Mutating an antibody Fv against the heme-degrading monooxygenase HmoA

The target is HmoA from Paenibacillaceae, possibly just one domain of it: MISEVASLYIIDGLASEFESQFRRASPLLSGSRGYISHELHKCIEERNKYLLMIKWRSVSDHLISFKQSTAYEEWRLMLAPFFDSAVEAEHYISIRLPSTNSDTSKVSEGPI

The starting Fv pairs a heavy chain (HC) with a light chain (LC): VH: QVQLVQSGGGVVQPGRSLKLSCLASGYTLTYGWMNWVKQRPGRGLEWIGRINLYVGAAHYNQDFKDRFTISRDKSKNTLYLQMNSLRPEDTAVYYCARDIQFLGWDWGQGTLVTVSS VL: DIQMTQSPSTLSASVGDRVTITCKASENINTFLSWYQQKPGKAPKLLIYGASSLHTGVPSRFSGSGSGTDFTLTISSLQPDDFATYYCGQFKKRSITFGQGTKVEVK

Folding the sequences together gives this model.
Amino acid sequence: MISEVASLYIIDGLASEFESQFRRASPLLSGSRGYISHELHKCIEERNKYLLMIKWRSVSDHLISFKQSTAYEEWRLMLAPFFDSAVEAEHYISIRLPSTNSDTSKVSEGPI
Amino acid sequence: QVQLVQSGGGVVQPGRSLKLSCLASGYTLTYGWMNWVKQRPGRGLEWIGRINLYVGAAHYNQDFKDRFTISRDKSKNTLYLQMNSLRPEDTAVYYCARDIQFLGWDWGQGTLVTVSS
Amino acid sequence: DIQMTQSPSTLSASVGDRVTITCKASENINTFLSWYQQKPGKAPKLLIYGASSLHTGVPSRFSGSGSGTDFTLTISSLQPDDFATYYCGQFKKRSITFGQGTKVEVK
Repeated sequence: MISEVASLYIIDGLASEFESQFRRASPLLSGSRGYISHELHKCIEERNKYLLMIKWRSVSDHLISFKQSTAYEEWRLMLAPFFDSAVEAEHYISIRLPSTNSDTSKVSEGPI
Repeated sequence: QVQLVQSGGGVVQPGRSLKLSCLASGYTLTYGWMNWVKQRPGRGLEWIGRINLYVGAAHYNQDFKDRFTISRDKSKNTLYLQMNSLRPEDTAVYYCARDIQFLGWDWGQGTLVTVSS
Repeated sequence: DIQMTQSPSTLSASVGDRVTITCKASENINTFLSWYQQKPGKAPKLLIYGASSLHTGVPSRFSGSGSGTDFTLTISSLQPDDFATYYCGQFKKRSITFGQGTKVEVK
């Protein structure tokens, strides 16, 4: 499982329109092979800055399958007009961390 | 397949105005950034400014902001550079360029402007 | 504005030579740098985007490297068609800037 993380810088005055367009574009992302989930976060400290986080099953599902798809072309056409600067994405492997307490009442696993 | 065809150059007297055109073919000027660049004879590339094709917002090099205006006409698939109060040092080749989604630029063929008495 | 400094300004070389051109940014531009080739009377032509990605149709003897502030364009074996002026350009910020250019000429 791979996390893709990108900072998005939006043209001043277009943040609300970008958010609306992003909602319309989300099915192109969520309908893609290997997609798991995504989140869009608005930065509190910096106006017009967003963090996009996407989880994929593998790097090949992102770099090969999605980036070569017509869905990706449409996704870029819908969203790139709002960007004030170039977008650079980074890819992360999740490091499992022990829970300090149970987030579920159904804890059944032993020590990890 | 994408071409930027420039026109509108020529010889003009100091103090006059000139409007340069950049026609896109094989590509509709709906989204992204378009740029203008100045290159004086024997000199390097100087960025004039850019315009966002979707919203029409423009950014300028401060050296040009007072005299030069970038616009577009979506119905004509054309980018414009309006140059006012022309000076002899504005003698240059002017390029329009399409930003390939922040992956580099495709350039038009250039238009020569000569400002001379 | 981000200043882009190229070196050398002029380079004399022979066909077959390995040619290296450097470009330095005044602040971190990550990989948002492109290399262009320009021949006299012609528009600039994109060679490399994203610091290291070869544009379609560009010969494999061209390569780009670097990130942050220091970038390099390399021609592994200079060909007659490669005598030209080369520019780097940054596009990280709203204000776009170019290096002053490097002329590669016949030795």

Nothing here comes from experiment; every structure and binding effect is a computational prediction. Residues are numbered sequentially along each chain, not by an antibody scheme, and those without an HC or LC label belong to the target.

The Fv sits over the target's F83–V87 loop and the helical residues just before it. HC W33 and HC N52 rest against I11 and hydrogen-bond to the backbones of F83 and P81, respectively. HC Y54 covers P81 and F82 and hydrogen-bonds to E17, while HC Y31 meets P81, HC V55 meets L14 and HC Q101 meets R76. HC F102 and LC F32 lie along the loop, and HC R50 and LC R94 both form salt bridges with D84. Each round mutates the parent sequence, the best design up to that point.

1. Does predicted binding rise after LC H55Q? No, it stays flat. Neither histidine nor glutamine at this CDR-L2 position keeps in contact with the target, so exchanging one polar side chain for another probably leaves the interface undisturbed. The parent sequence stays.

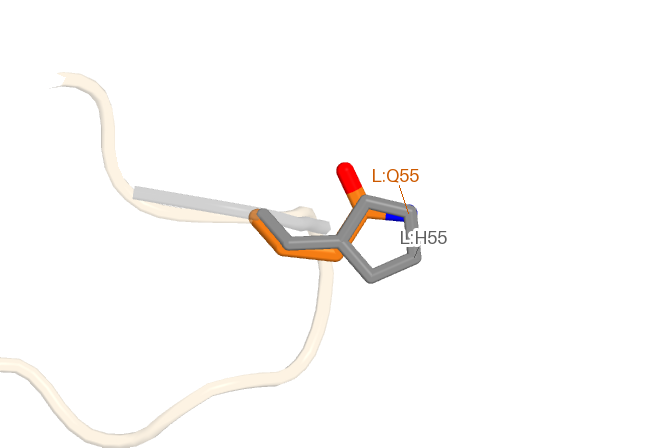
LC H55Q, with the old binder laid onto the new pose and no target residue near enough to draw; close-ups show old side chains in gray, new ones in orange and target residues in blue. Here and below, any dashes link polar atoms that lie close in one sampled model; the discussion ignores those that don't recur across predictions.

2. Would the HC L53T variant be expected to bind less well than the parent sequence? No; it is expected to bind better. Contacts do not explain this, since neither residue engages the target. The position lies between HC N52 and HC Y54 in CDR-H2, so a smaller, more polar side chain might help that loop present its contact residues. HC T53 is carried forward.

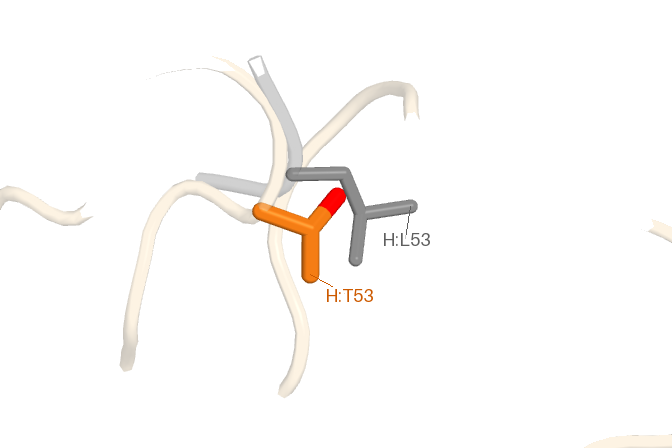
HC L53T, with no target residue close enough to be drawn.

3. Would the HC N52D variant be preferred over the parent sequence for engaging the target? No, the parent is predicted to bind far better. The asparagine lies against I11 and hydrogen-bonds to the P81 backbone, whereas the variant cannot be placed reliably on the target. Aspartate has nearly the same shape but cannot donate a hydrogen bond to a backbone carbonyl, and it brings a charge next to nonpolar I11. Either could explain the loss, and the asparagine stays.

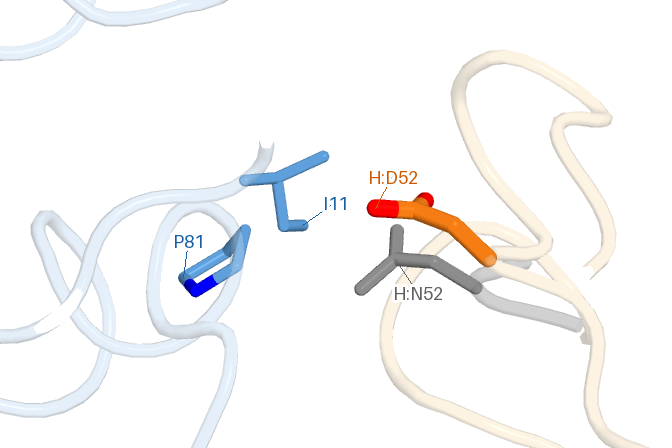
HC N52D laid onto the earlier design's pose, beside target I11 and P81.

4. Does modelled binding rise after HC Y54V together with LC F32Y? No, it holds about level. HC V54 gives up the tyrosine's contacts with P81 and F82 and leans on L14 instead. LC Y32 keeps the phenylalanine's contacts with A86 and E88, and also touches V87 and hydrogen-bonds to its backbone. A gain may offset a loss, or both mutations may be neutral. Neither is kept.

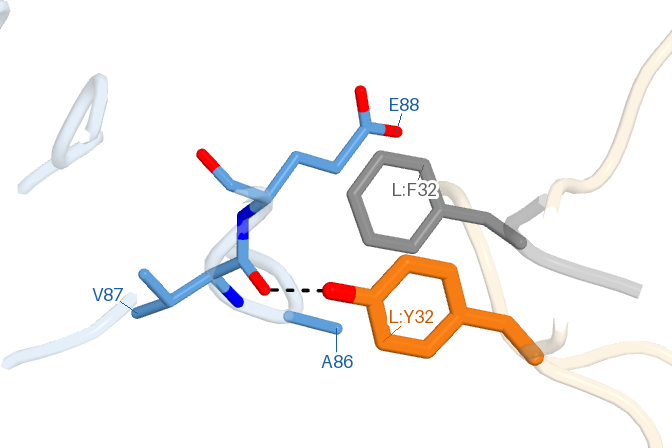
LC F32Y beside target A86, V87 and E88.

5. Would a variant with HC R50Y and HC V55A be expected to bind less well than the parent sequence? Yes, much weaker binding is predicted. In the parent, HC R50 holds D84 by a salt bridge and a backbone hydrogen bond, and HC V55 touches L14. The variant has no dependable placement. Tyrosine replaces a flexible cation with a rigid ring, and alanine offers less nonpolar surface, but this round cannot separate the two. Both are dropped.

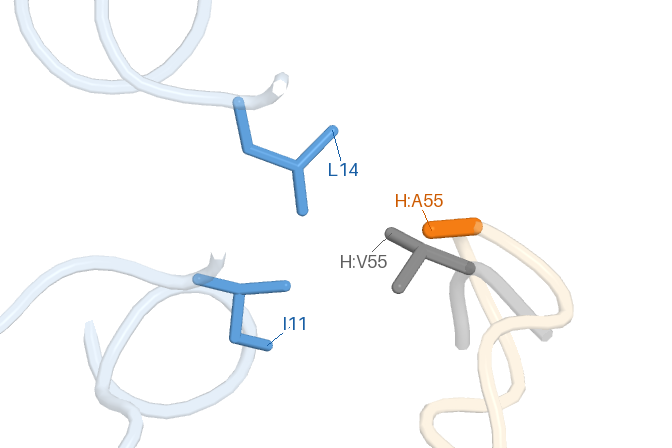
HC V55A with target I11 and L14.

6. Would a variant with HC V55A and HC W105L be preferred over the parent sequence? Yes, it is predicted to bind better. The alanine still reaches L14, and HC position 105, in CDR-H3, stays clear of the target as either residue. Both mutations are carried forward, though neither can claim the credit. Since alanine is tolerated here, HC R50Y is the likelier culprit in round 5. Yet this variant also loses the salt bridge from HC R50 to D84, so the tyrosine's bulk may have mattered more than the missing charge.

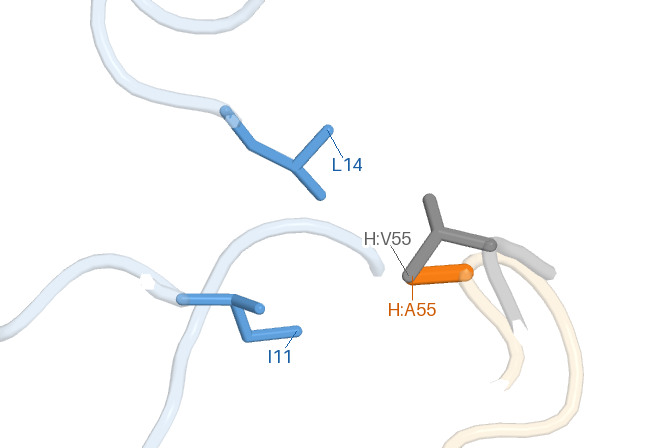
HC V55A shown alongside target I11 and L14.

7. Does computed binding rise after LC I96S? No, it is essentially unchanged. This CDR-L3 position has no lasting contact with the target before or after. Nearby, LC K92 gains a backbone-to-backbone hydrogen bond with A86, but an extra bond in a model need not make a better design. The parent sequence stands.

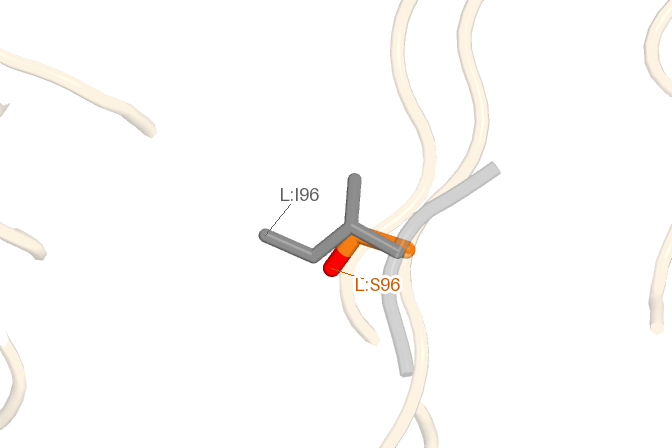
LC I96S, with no target residue within drawing distance.

8. Would a variant with HC L29F and HC Y31T be expected to bind less well than the parent sequence? No; stronger binding is predicted. HC Y31 lies against P81, while the smaller threonine only grazes A80 and P81, so a large ring seems unnecessary against this helix. HC position 29 is out of contact either way, although phenylalanine there commonly supports CDR-H1 from within. The contacts do not account for the gain, and the two mutations are carried forward as a pair.

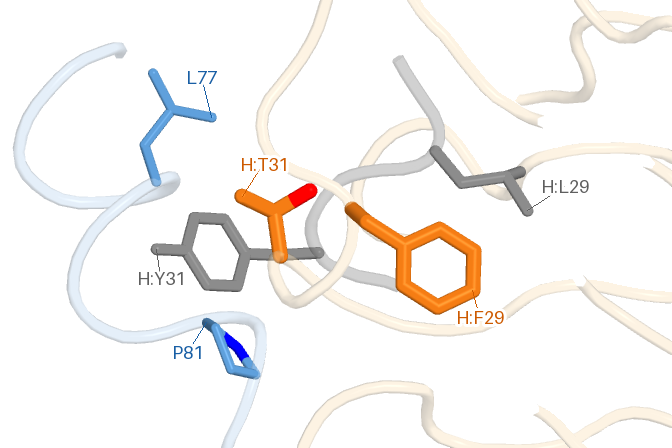
HC Y31T and HC L29F near target L77 and P81.

9. Would the HC Y54R variant be preferred over the parent sequence? No, the parent is expected to bind better. The tyrosine now spans L14, E17, P81 and F82 and hydrogen-bonds to E17. Arginine forms a salt bridge with E17 and still touches F82, but lets go of L14 and P81. Given that valine was tolerated in the round 4 pair, this patch seems to value nonpolar contact above charge pairing. The tyrosine stays.

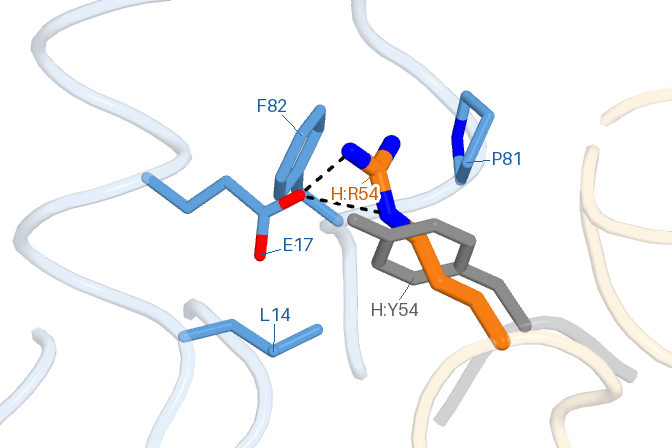
HC Y54R among target L14, E17, P81 and F82.

10. Does predicted binding rise after LC F91G? Yes, it rises. The CDR-L3 phenylalanine only brushes A86, and glycine loses even that. Meanwhile HC F102 gains contact with D84. Removing a bulky, little-used ring may give HC F102 room to settle against the target loop. LC G91 joins the parent sequence.

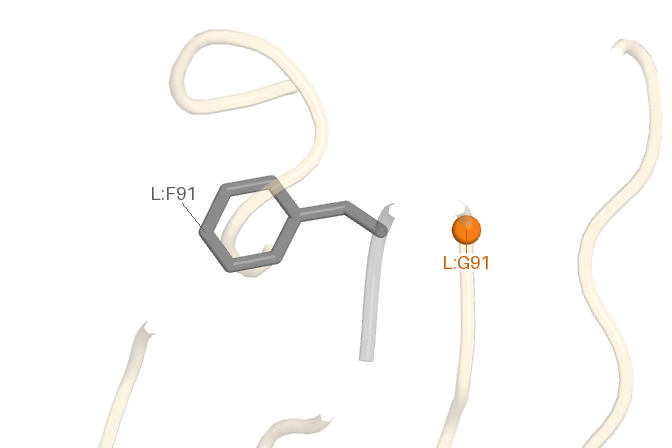
LC F91G, with no target residue near enough to show.

11. Would a variant with HC T30L and LC F32W be expected to bind less well than the parent sequence? Yes, weaker binding is expected. HC position 30 skims P81 as either residue. LC W32 keeps A86 and E88 and adds a hydrogen bond to E88, but loses V87. The larger ring may fit this stretch less closely, though the leucine could also be responsible. Neither mutation is kept.

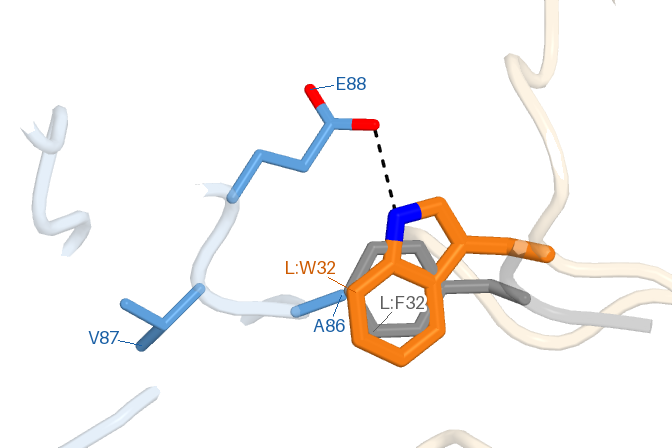
LC F32W against target A86, V87 and E88.

12. Would the HC W33Y variant be preferred over the parent sequence? No, the parent has the better predicted binding. Tyrosine preserves the hydrogen bond to the F83 backbone but not the tryptophan's contacts with I11 and D84. HC H59 also loses its hydrogen bond to D84, and the return of the HC R50 salt bridge does not compensate. The broad indole surface appears to matter in its own right, and it is retained.

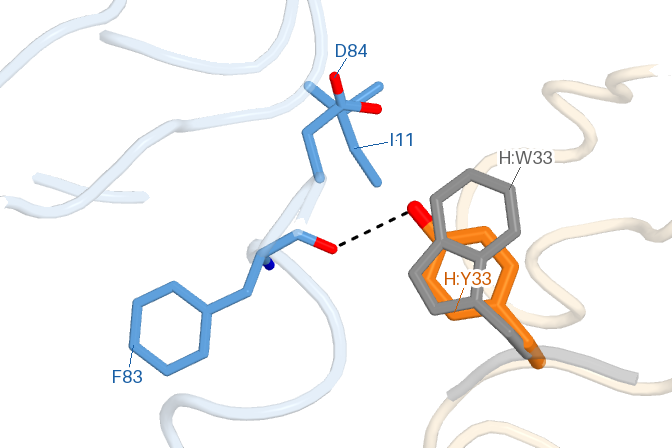
HC W33Y with target I11, F83 and D84.

13. Does modelled binding rise after LC I29V together with LC S95L? No, it stays flat. Neither position, in CDR-L1 and CDR-L3 respectively, engages the target before or after. HC A55 picks up contact with L14, to no evident benefit, and the parent sequence is unchanged.

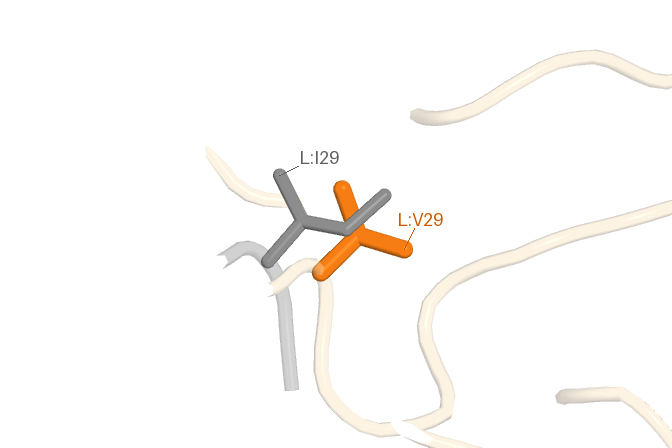
LC I29V, with no target residue close enough to appear.

14. Would a variant with HC Y54R and HC F102Y be expected to bind less well than the parent sequence? Yes, far weaker binding is predicted. HC R54 touches only P81, giving up E17 and F82. HC Y102 keeps S85 and A86 but trades close contact with F83 and D84 for a hydrogen bond to the F83 backbone. HC W33 and HC N52 both lose their backbone hydrogen bonds. The arginine alone cost less in round 9, on an earlier parent, so the added hydroxyl may be disturbing the fit further. Both are discarded.

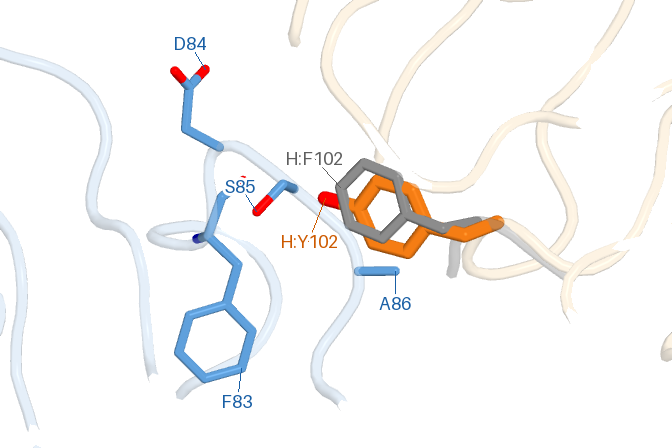
HC F102Y along target F83, D84, S85 and A86.

15. Would the HC F102T variant be preferred over the parent sequence? No, the parent is predicted to bind far better. The CDR-H3 phenylalanine lies across F83, D84, S85 and A86, while threonine holds none of them, and HC Q101 loses its hydrogen bond to R76. A short, polar side chain apparently cannot replace a flat, nonpolar ring here. The phenylalanine stays.

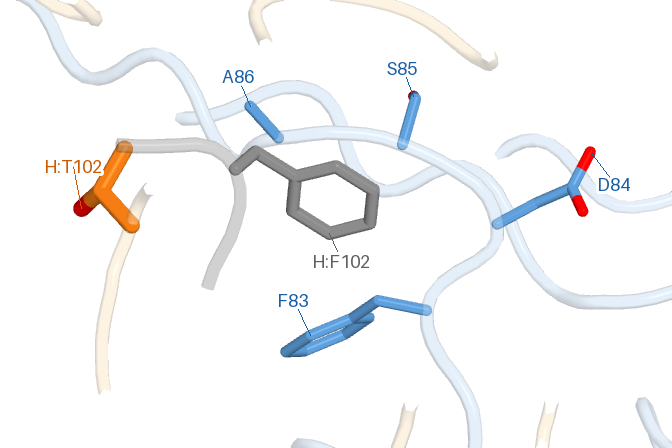
HC F102T beside target F83, D84, S85 and A86.

The best design is the one from round 10, carrying HC L29F, Y31T, L53T, V55A and W105L, plus LC F91G. Its interface is modelled with confidence, and it is predicted to bind far better than the start: VH: QVQLVQSGGGVVQPGRSLKLSCLASGYTFTTGWMNWVKQRPGRGLEWIGRINTYAGAAHYNQDFKDRFTISRDKSKNTLYLQMNSLRPEDTAVYYCARDIQFLGLDWGQGTLVTVSS VL: DIQMTQSPSTLSASVGDRVTITCKASENINTFLSWYQQKPGKAPKLLIYGASSLHTGVPSRFSGSGSGTDFTLTISSLQPDDFATYYCGQGKKRSITFGQGTKVEVK

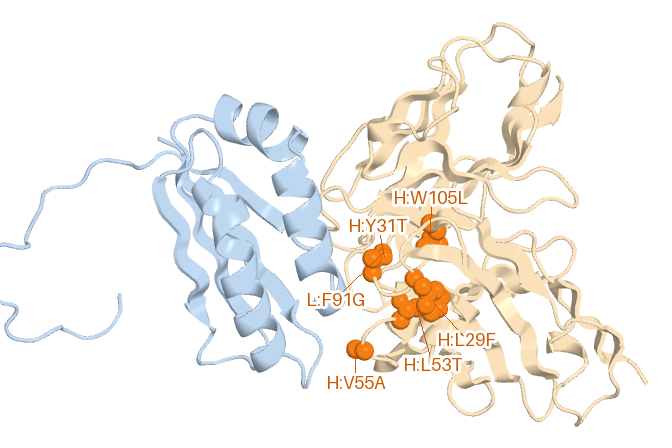
The whole final complex, with the target in pale blue, the binder in pale orange and side chains that differ from the start as orange spheres.

The predictions favor a binder that covers the F83–V87 loop with rings and hydrogen-bonds to exposed backbone. The clearest preferences are for phenylalanine at HC 102 across F83 to A86, tryptophan at HC 33 against I11, F83 and D84, and a neutral hydrogen-bond donor, asparagine, at HC 52 facing P81. HC 54 suits an uncharged side chain, with tyrosine reaching E17, P81 and F82. LC 32 suits phenylalanine, or perhaps tyrosine, along A86 to E88. Polar contacts complete the final model, though none is tested directly: HC H59 and LC R94 with D84, LC N30 and LC K92 with E88, and HC Q101 with R76.

Around this core, the predictions favor small residues at HC 53 and LC 91 and accept them at HC 31 and HC 55. They argue against aspartate at HC 52, arginine at HC 54, smaller side chains at HC 33 or HC 102, and probably tyrosine at HC 50 or HC 102. Above all, they discourage giving up close nonpolar contact for one more salt bridge or hydrogen bond.